Designing a minibinder against NADH-quinone oxidoreductase subunit C

The surface this binder covers is a stretch of strands, a neighboring helical region and the long loops toward the C-terminal end of the target, NADH-quinone oxidoreductase subunit C from an Acidobacteriota bacterium. The binder, 92 residues long, lays its first two helices across it. Every effect on binding described here, like every structure, is predicted by computation rather than measured.

Target sequence: MTPREIEALLKERFGDRIPESRLDGLCSWSLVDPAAILEVARFVHDDEKLKMDHLELLGGVDYKDRIEVVYVVNSLTYHHRYTLKCRLPRDNPRIRTVESVWKVANWHEREAYDMFGIIFEGHSDLRRILCPDDWEGYPLRKDYTFPGKYHDMPV

Starting binder sequence: NDEEEEEELKRMQLRARFFYIKIMRKIKNEIENEEQRLALTAIMVSLKFIMLDVAADKKGSFESKKAKIEKLYAKMDKVRKFVEIIAKKQNQ

Computed backbone of the complex, before any changes:
Amino acid sequence: MTPREIEALLKERFGDRIPESRLDGLCSWSLVDPAAILEVARFVHDDEKLKMDHLELLGGVDYKDRIEVVYVVNSLTYHHRYTLKCRLPRDNPRIRTVESVWKVANWHEREAYDMFGIIFEGHSDLRRILCPDDWEGYPLRKDYTFPGKYHDMPV
Amino acid sequence: NDEEEEEELKRMQLRARFFYIKIMRKIKNEIENEEQRLALTAIMVSLKFIMLDVAADKKGSFESKKAKIEKLYAKMDKVRKFVEIIAKKQNQ
């Protein structure tokens, strides 16, 4: 399917929960209402025309006034790609886990939690994966300042 | 001895994790083009999975793990240098 066809199918199924899309760039994407992300993830994975069985990337982005979660999905059958974006408030960013749809999301979501403080509700083991357990703060947030040392190790 | 080697590996792994995080911060803060950010992020994520696999390996020798971490660090350093080149061109 082309990006226009994928977007049309998303709008047909989810309506106003897909409020904005950009299809004229090198990366075709749609915004998804965060409350609908698990339903949308299941749909793009399971639909016979989409078969988005590969989660290429799941990550956070800090835009000063909000945090976004970005999902890059593709089909190993149809070789089409699409991006889903969810906008969250920077204060207490929360979204439903998609680890039941793509198992690799387990580790991607742990990294996003570790780096941005995004809570993935229903995640089976949400804990830091890169930073030490006793690390303070979320190092990929724009307002974060690294400490000079961690214990006796320069950072 | 085994205790000293174990401590050295822990320090090497932690340094590699901090290096990964700092490179990711540069990508997200300094690369203006979204496609380039996503492509560089995907490369770094693949290196992260290798890094975490080495950390989970209970059977590898000290020398084998050390060599893998050093090679991984060198690959991340190449990405860091490429990020700097792209960022410099954006300012010209």

All changes are made in the binder. Each variant is built on and compared with the baseline, the best design up to that point.

What happens with isoleucine in place of Leu38 and glutamate in place of Thr41?

Result: Predicted binding is stronger, and this variant becomes the baseline. Both positions lie in the second helix. Leu38 rested on the target's Cys27, whereas isoleucine reaches its Leu57 and Val72, plausibly a better hydrophobic fit. Glu41 keeps threonine's contact with Leu57, while the binder's Arg17 loses a hydrogen bond to the target's Leu130 backbone. Neither change can be credited alone.

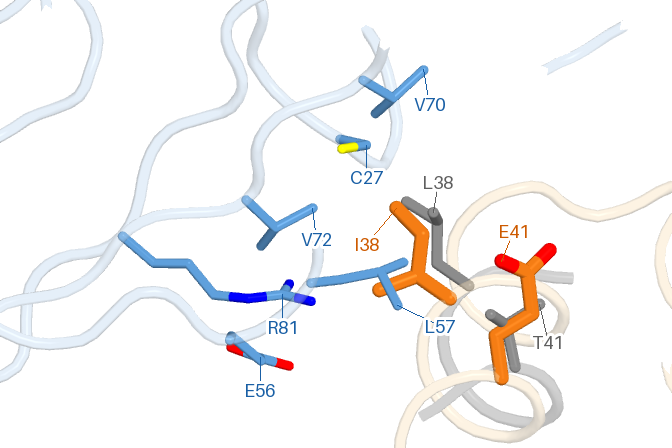
Isoleucine in place of Leu38 and glutamate in place of Thr41 near the target's Cys27, Leu57 and Val72, with old side chains gray, new ones orange and target residues blue. Only one of the repeated predictions is pictured each time, with dashes for its possible hydrogen bonds; the text follows the consensus of the predictions, so the two can differ.

How does the design fare with phenylalanine in place of Arg17 and alanine in place of Glu34?

Result: It is predicted to bind far worse, so the baseline stands. In the first helix, Phe17 lies against the target's Leu130 as arginine did. In the second, alanine gives up Glu34's salt bridge to the target's Lys85 and most of its contact with Cys27. The missing charge pair is a likely cause, though Phe17 may contribute.

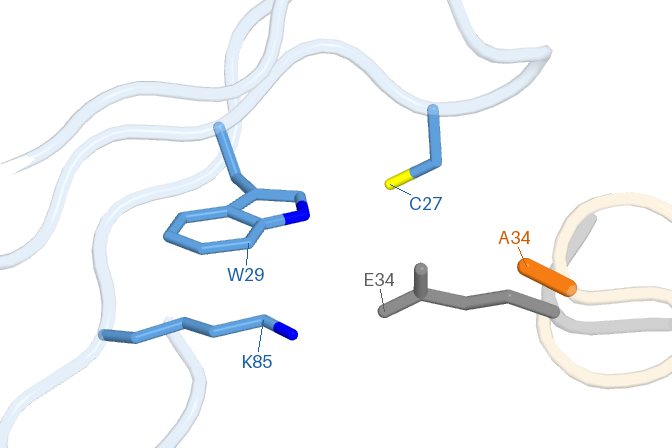
Alanine in place of Glu34, beside the target's Cys27 and Lys85.

What about isoleucine in place of Arg11, asparagine in place of Tyr20 and aspartate in place of Asn33?

Result: The combination is computed to be strongly unfavorable and is dropped. Tyr20, in the first helix, lay against the target's Glu111 and Leu130 and hydrogen-bonded to Glu111; the shorter asparagine holds neither, which may explain much of the decline. Ile11 only grazes the target's Met153, and the binder's Phe18 leaves the target's Tyr150. Loop position 33 has no lasting contact either way.

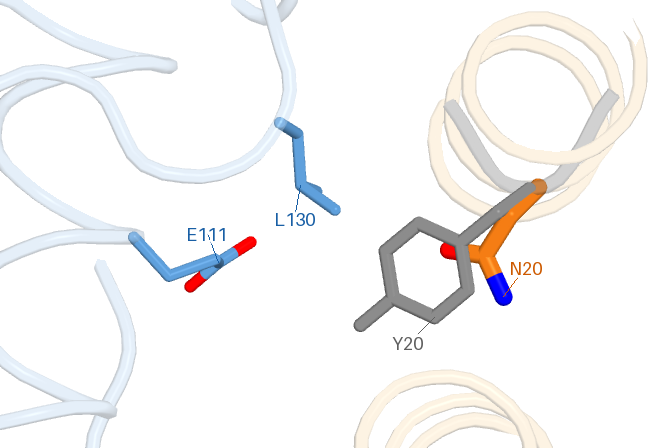
Asparagine in place of Tyr20, with the target's Glu111 and Leu130.

What follows from serine in place of Ile21, lysine in place of Arg25 and lysine in place of Glu41?

Result: Predicted binding is much weaker, and the variant is discarded. It cannot be placed reliably on the target, so its contacts are unknown. In the baseline's first helix, Ile21 nestles among the target's Met115, Leu130, Pro139 and Phe146, and Arg25 hydrogen-bonds to the backbone of its Pro139, Arg141 and Tyr144. Serine is small and polar, lysine lacks arginine's branched array of hydrogen-bond donors, and position 41 reverses charge. Any of these could matter.

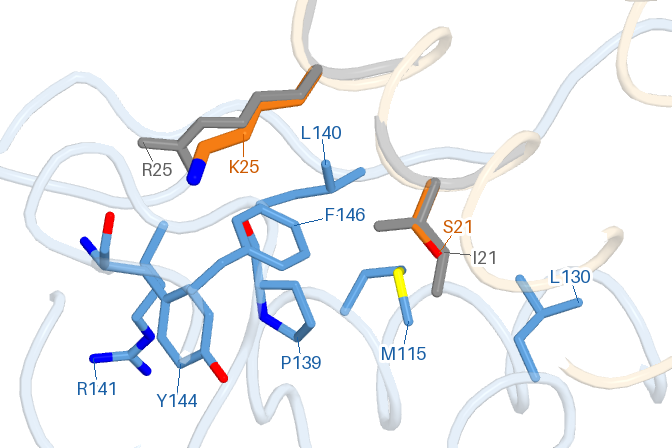
Serine in place of Ile21 and lysine in place of Arg25, laid onto the baseline's pose near the target's Met115, Leu130, Pro139 and Tyr144.

What is the effect of leucine in place of Phe49 and tyrosine in place of Asp53?

Result: The pair is predicted to be neutral and is not kept. Phe49, in the second helix, covered the target's Val104, Trp107 and His108, while leucine reaches only Trp107. Tyr53 also settles on Trp107, where aspartate had no stable contact, so a gain may offset a loss.

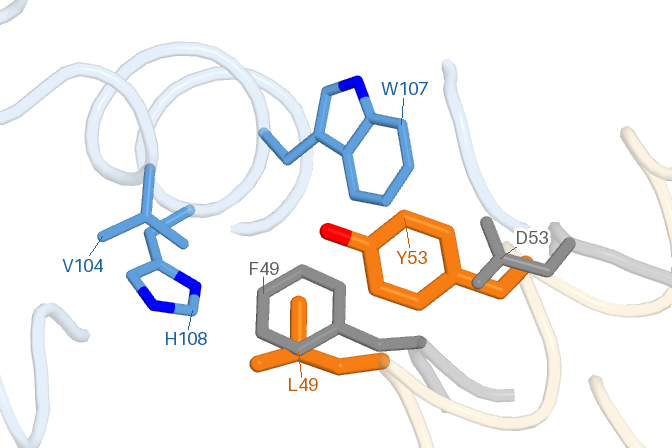
Leucine in place of Phe49 and tyrosine in place of Asp53, by the target's Val104, Trp107 and His108.

How about arginine in place of Lys22 and glutamate in place of Leu52?

Result: Predicted binding is about the same, and the baseline stays. Arg22, in the first helix, preserves lysine's contact with the target's Phe146 and its hydrogen bond to the Val155 backbone, though it no longer packs against Val155. Glu52 abandons the target's Trp107 and Ile129, and the binder's Lys48 packs less against the target's Glu111. These contacts appear dispensable.

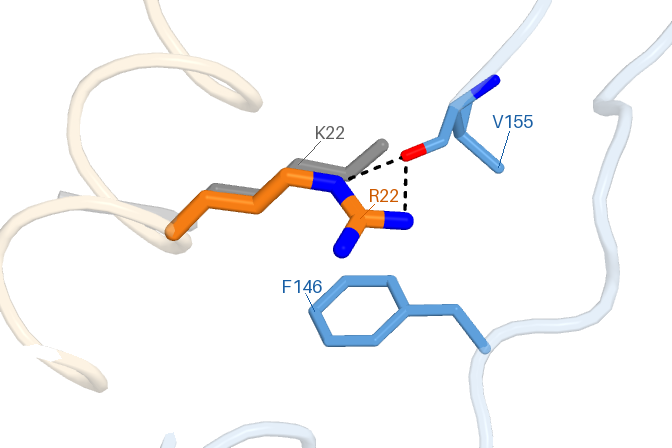
Arginine in place of Lys22, with the target's Phe146 and Val155.

What comes of phenylalanine in place of Arg15, tyrosine in place of Phe18 and aspartate in place of Met24?

Result: These first-helix changes are predicted to be highly deleterious and are left behind. Phe18 sat among the target's Pro132, Trp135, Tyr150, Met153 and Val155; tyrosine retains only Trp135 and Val155, perhaps because its hydroxyl suits this nonpolar patch poorly. Asp24 touches the target's Leu140 but brings negative charge close to its Glu111, and Phe15 hardly reaches Met153. The binder's Lys28 also loses its hydrogen bond to the target's Gly60 backbone. New second-helix contacts with the target's His108 evidently do not compensate.

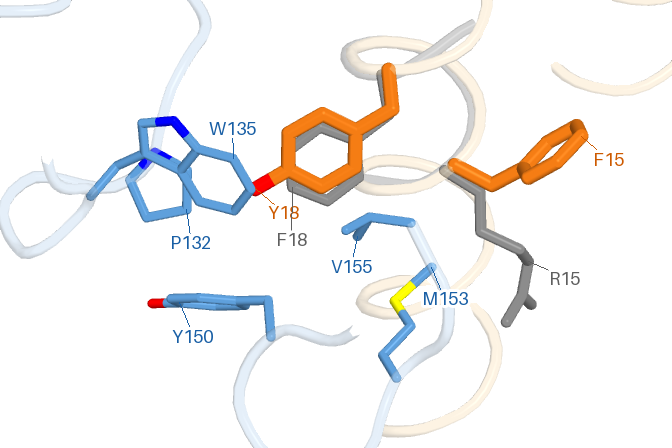
Tyrosine in place of Phe18 and phenylalanine in place of Arg15, near the target's Trp135, Met153 and Val155.

What do asparagine in place of Arg11, glutamine in place of Glu41 and tyrosine in place of Phe49 do?

Result: This variant is predicted to bind worse and is set aside. Tyr49 stays on the target's Trp107 and hydrogen-bonds to His108, but no longer packs against His108 or Val104, possibly a poor trade. Asn11 merely brushes the target's Met153, and Gln41 keeps Leu57 but lacks glutamate's charge.

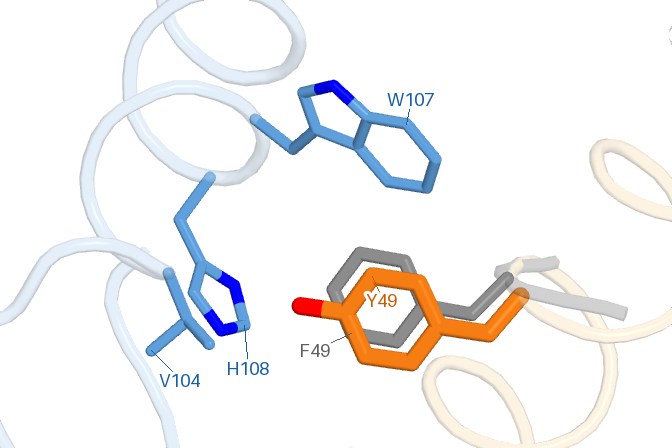
Tyrosine in place of Phe49, with the target's Val104, Trp107 and His108.

And proline in place of Ile38 with asparagine in place of Met51?

Result: Predicted binding is weaker, so neither is retained. Proline loses the target's Val72 and scarcely meets Leu57, and the binder's nearby Glu34 parts from the target's Cys27 and Lys85. Lacking a backbone NH, proline may distort this end of the second helix. Asn51 gains the target's Trp107 and Ile129, apparently to little benefit.

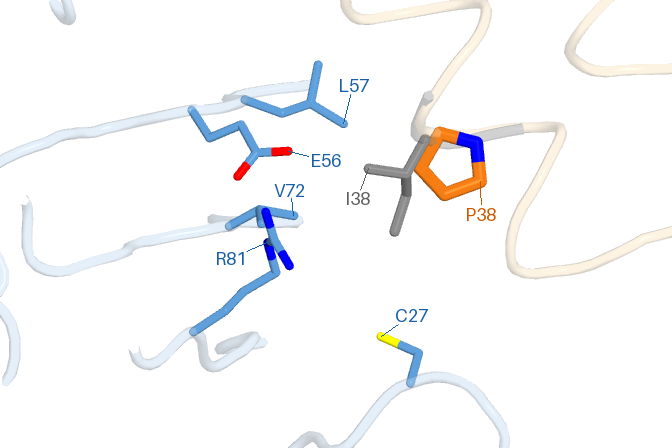
Proline in place of Ile38, near the target's Cys27, Leu57 and Val72.

What happens with lysine in place of Arg11, histidine in place of Arg15 and valine in place of Ile38?

Result: The set is predicted to be neutral, leaving the baseline as it is. His15 keeps the target's Met153, while Lys11 nearly lets go of it. Val38 holds the target's Leu57 but not Val72, suggesting that a smaller branched hydrophobic side chain is adequate there.

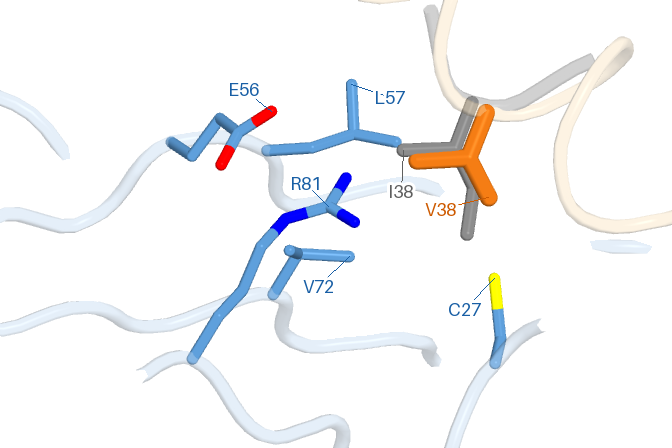
Valine in place of Ile38, near the target's Leu57 and Val72.

How does the binder fare with serine in place of Arg11, alanine in place of Glu35 and alanine in place of Leu52?

Result: It is predicted to bind about as well, and the baseline is unchanged. Ser11 largely leaves the target's Met153, and Ala52 leaves its Trp107 and Ile129. Ala35, early in the second helix, sits more closely on the target's Leu26 than glutamate did. None of these positions seems to need a long side chain.

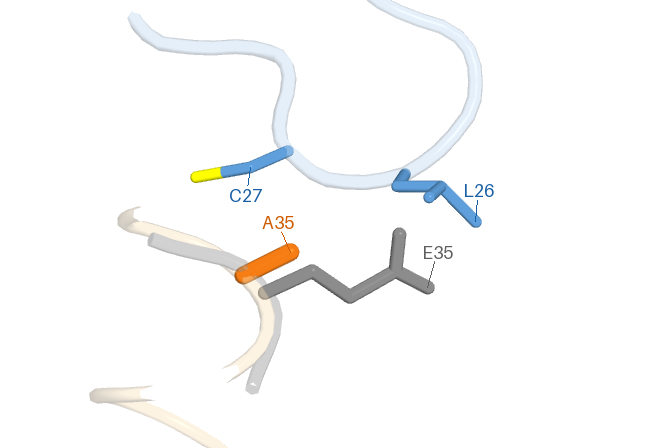
Alanine in place of Glu35, beside the target's Leu26 and Cys27.

What about alanine in place of Leu14 and valine in place of Ile21?

Result: The pair is computed to be unfavorable and is not adopted. Leu14, in the first helix, spanned the target's Pro132, Tyr150 and Met153; alanine reaches only Met153. Val21 keeps isoleucine's partners with less bulk. Reduced hydrophobic packing is the likely cost, even though the binder's Arg17 regains its hydrogen bond to the target's Leu130.

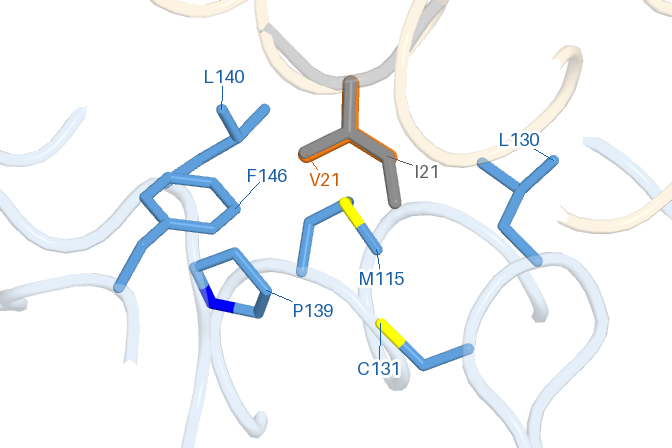
Valine in place of Ile21, among the target's Met115, Leu130, Pro139 and Phe146.

What follows from histidine in place of Lys22, isoleucine in place of Ala42 and methionine in place of Lys48?

Result: Together they are predicted to be beneficial, and this variant becomes the baseline. In the second helix, Ile42 packs against the target's Glu56 and Leu57, where alanine only skimmed Leu57. Met48 keeps lysine's contacts with the target's Glu111 and Leu130, without the salt bridge. His22 keeps the target's Phe146 but releases Val155. The binder's Tyr20 also leaves Glu111, and its Ile38 leaves Leu57. Added nonpolar packing may outweigh the lost polar bonds, but no single change is isolated.

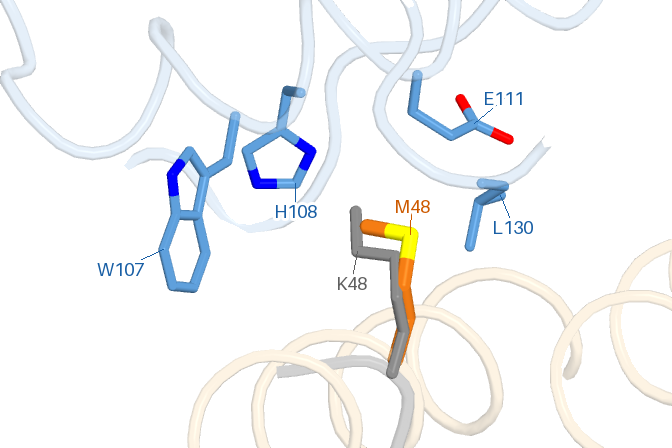
Methionine in place of Lys48, near the target's Glu111 and Leu130.

What is the effect of histidine in place of Phe18, methionine in place of Lys28 and tryptophan in place of Phe49?

Result: Predicted binding is weaker, and the baseline holds. The more polar His18 keeps only the target's Val155. Lys28, late in the first helix, hydrogen-bonded to the target's Gly60 backbone and lay on Phe116 and Leu140; methionine cannot donate that bond and moves to Val61. Trp49 loses the target's His108. Each loss could contribute.

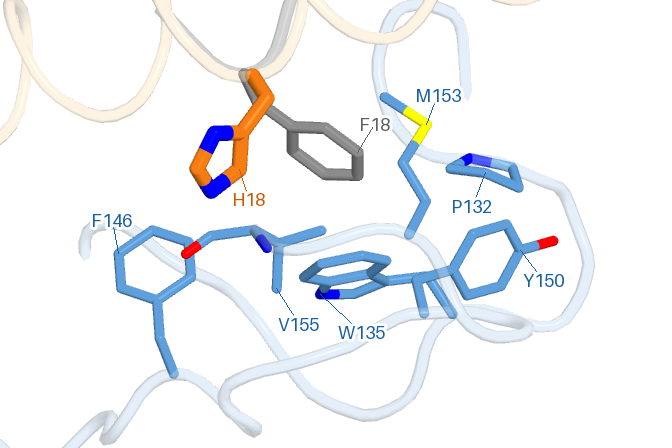
Histidine in place of Phe18, near the target's Trp135, Tyr150 and Val155.

How about isoleucine in place of Tyr20 and leucine in place of Phe49?

Result: The variant is predicted to bind worse and is passed over. Ile20 only just reaches the target's Leu130, and Leu49 again touches only its Trp107, this time without Tyr53 alongside. The binder's Ile38 and Val45 pick up the target's Leu57 and His108 respectively, but this apparently does not make up for the missing rings.

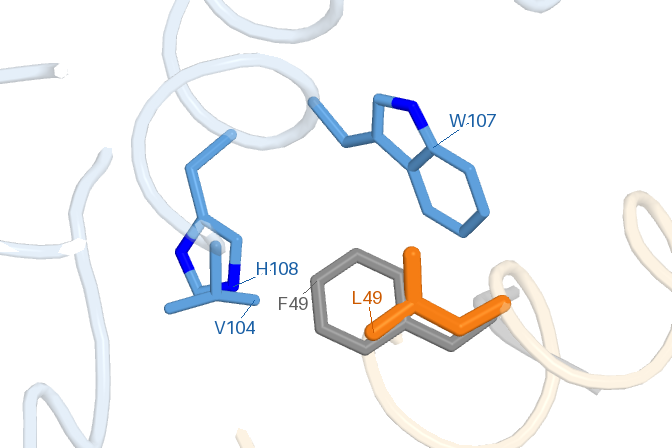
Leucine in place of Phe49, with the target's Val104, Trp107 and His108.

What do methionine in place of Arg11 and leucine in place of Phe18 do?

Result: Predicted binding is essentially unchanged, so the baseline remains. Met11 rests on the target's Met153 as arginine did. Leu18 holds the target's Trp135 and Met153 but gives up Pro132, Tyr150 and Val155. Set beside the tyrosine and histidine variants, this suggests that nonpolar character matters more here than a ring.

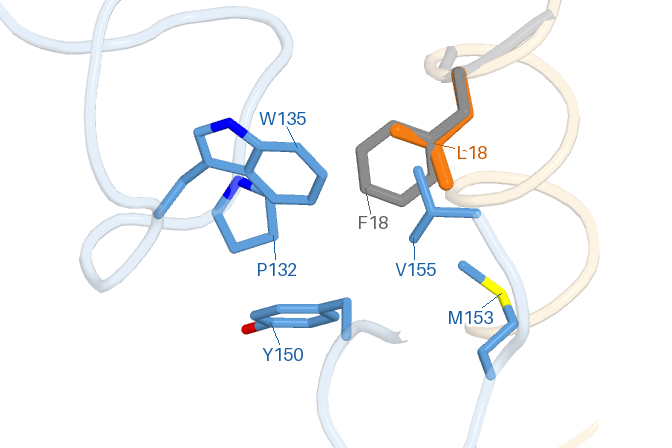
Leucine in place of Phe18, near the target's Trp135 and Met153.

The best design overall carries His22, Ile38, Glu41, Ile42 and Met48. It is predicted to bind better than the starting design, with a confidently modelled interface.

Final binder sequence: NDEEEEEELKRMQLRARFFYIHIMRKIKNEIENEEQRIALEIIMVSLMFIMLDVAADKKGSFESKKAKIEKLYAKMDKVRKFVEIIAKKQNQ

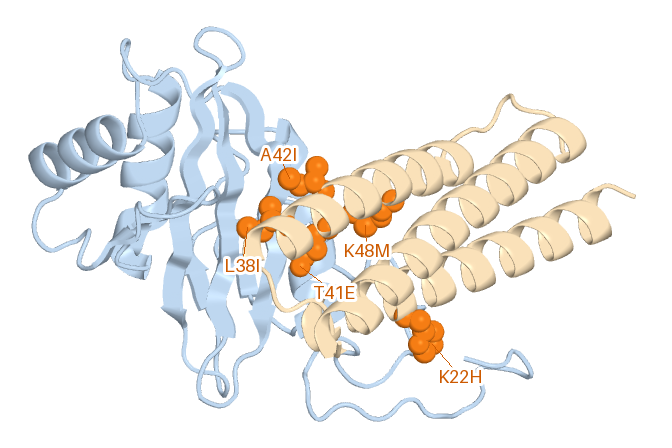
The final complex, with the target pale blue, the binder pale orange and side chains that differ from the start as orange spheres.

What does this target want from a binder? Since the changes came in groups, preferences at single positions are inferences. Along the binder's first helix, the predictions favor sizeable nonpolar side chains at 14, 18 and 21, facing the target's loops from Leu130 to Val155, and tyrosine at 20 against Leu130. They also favor keeping Arg25 and Lys28, which donate hydrogen bonds to the target's backbone.

Along the second helix, the predictions favor Glu34 opposite the target's Lys85, branched hydrophobic residues at 38 and 42 with Glu41 around its Leu57 and Val72, methionine at 48 by its Leu130, and phenylalanine at 49 over its Val104, Trp107 and His108. Binder positions 11, 22, 35 and 52 appear tolerant. The predictions argue against shrinking residues 14, 20 or 21, polar rings at 18, acid at 24 near the target's Glu111, and proline at 38.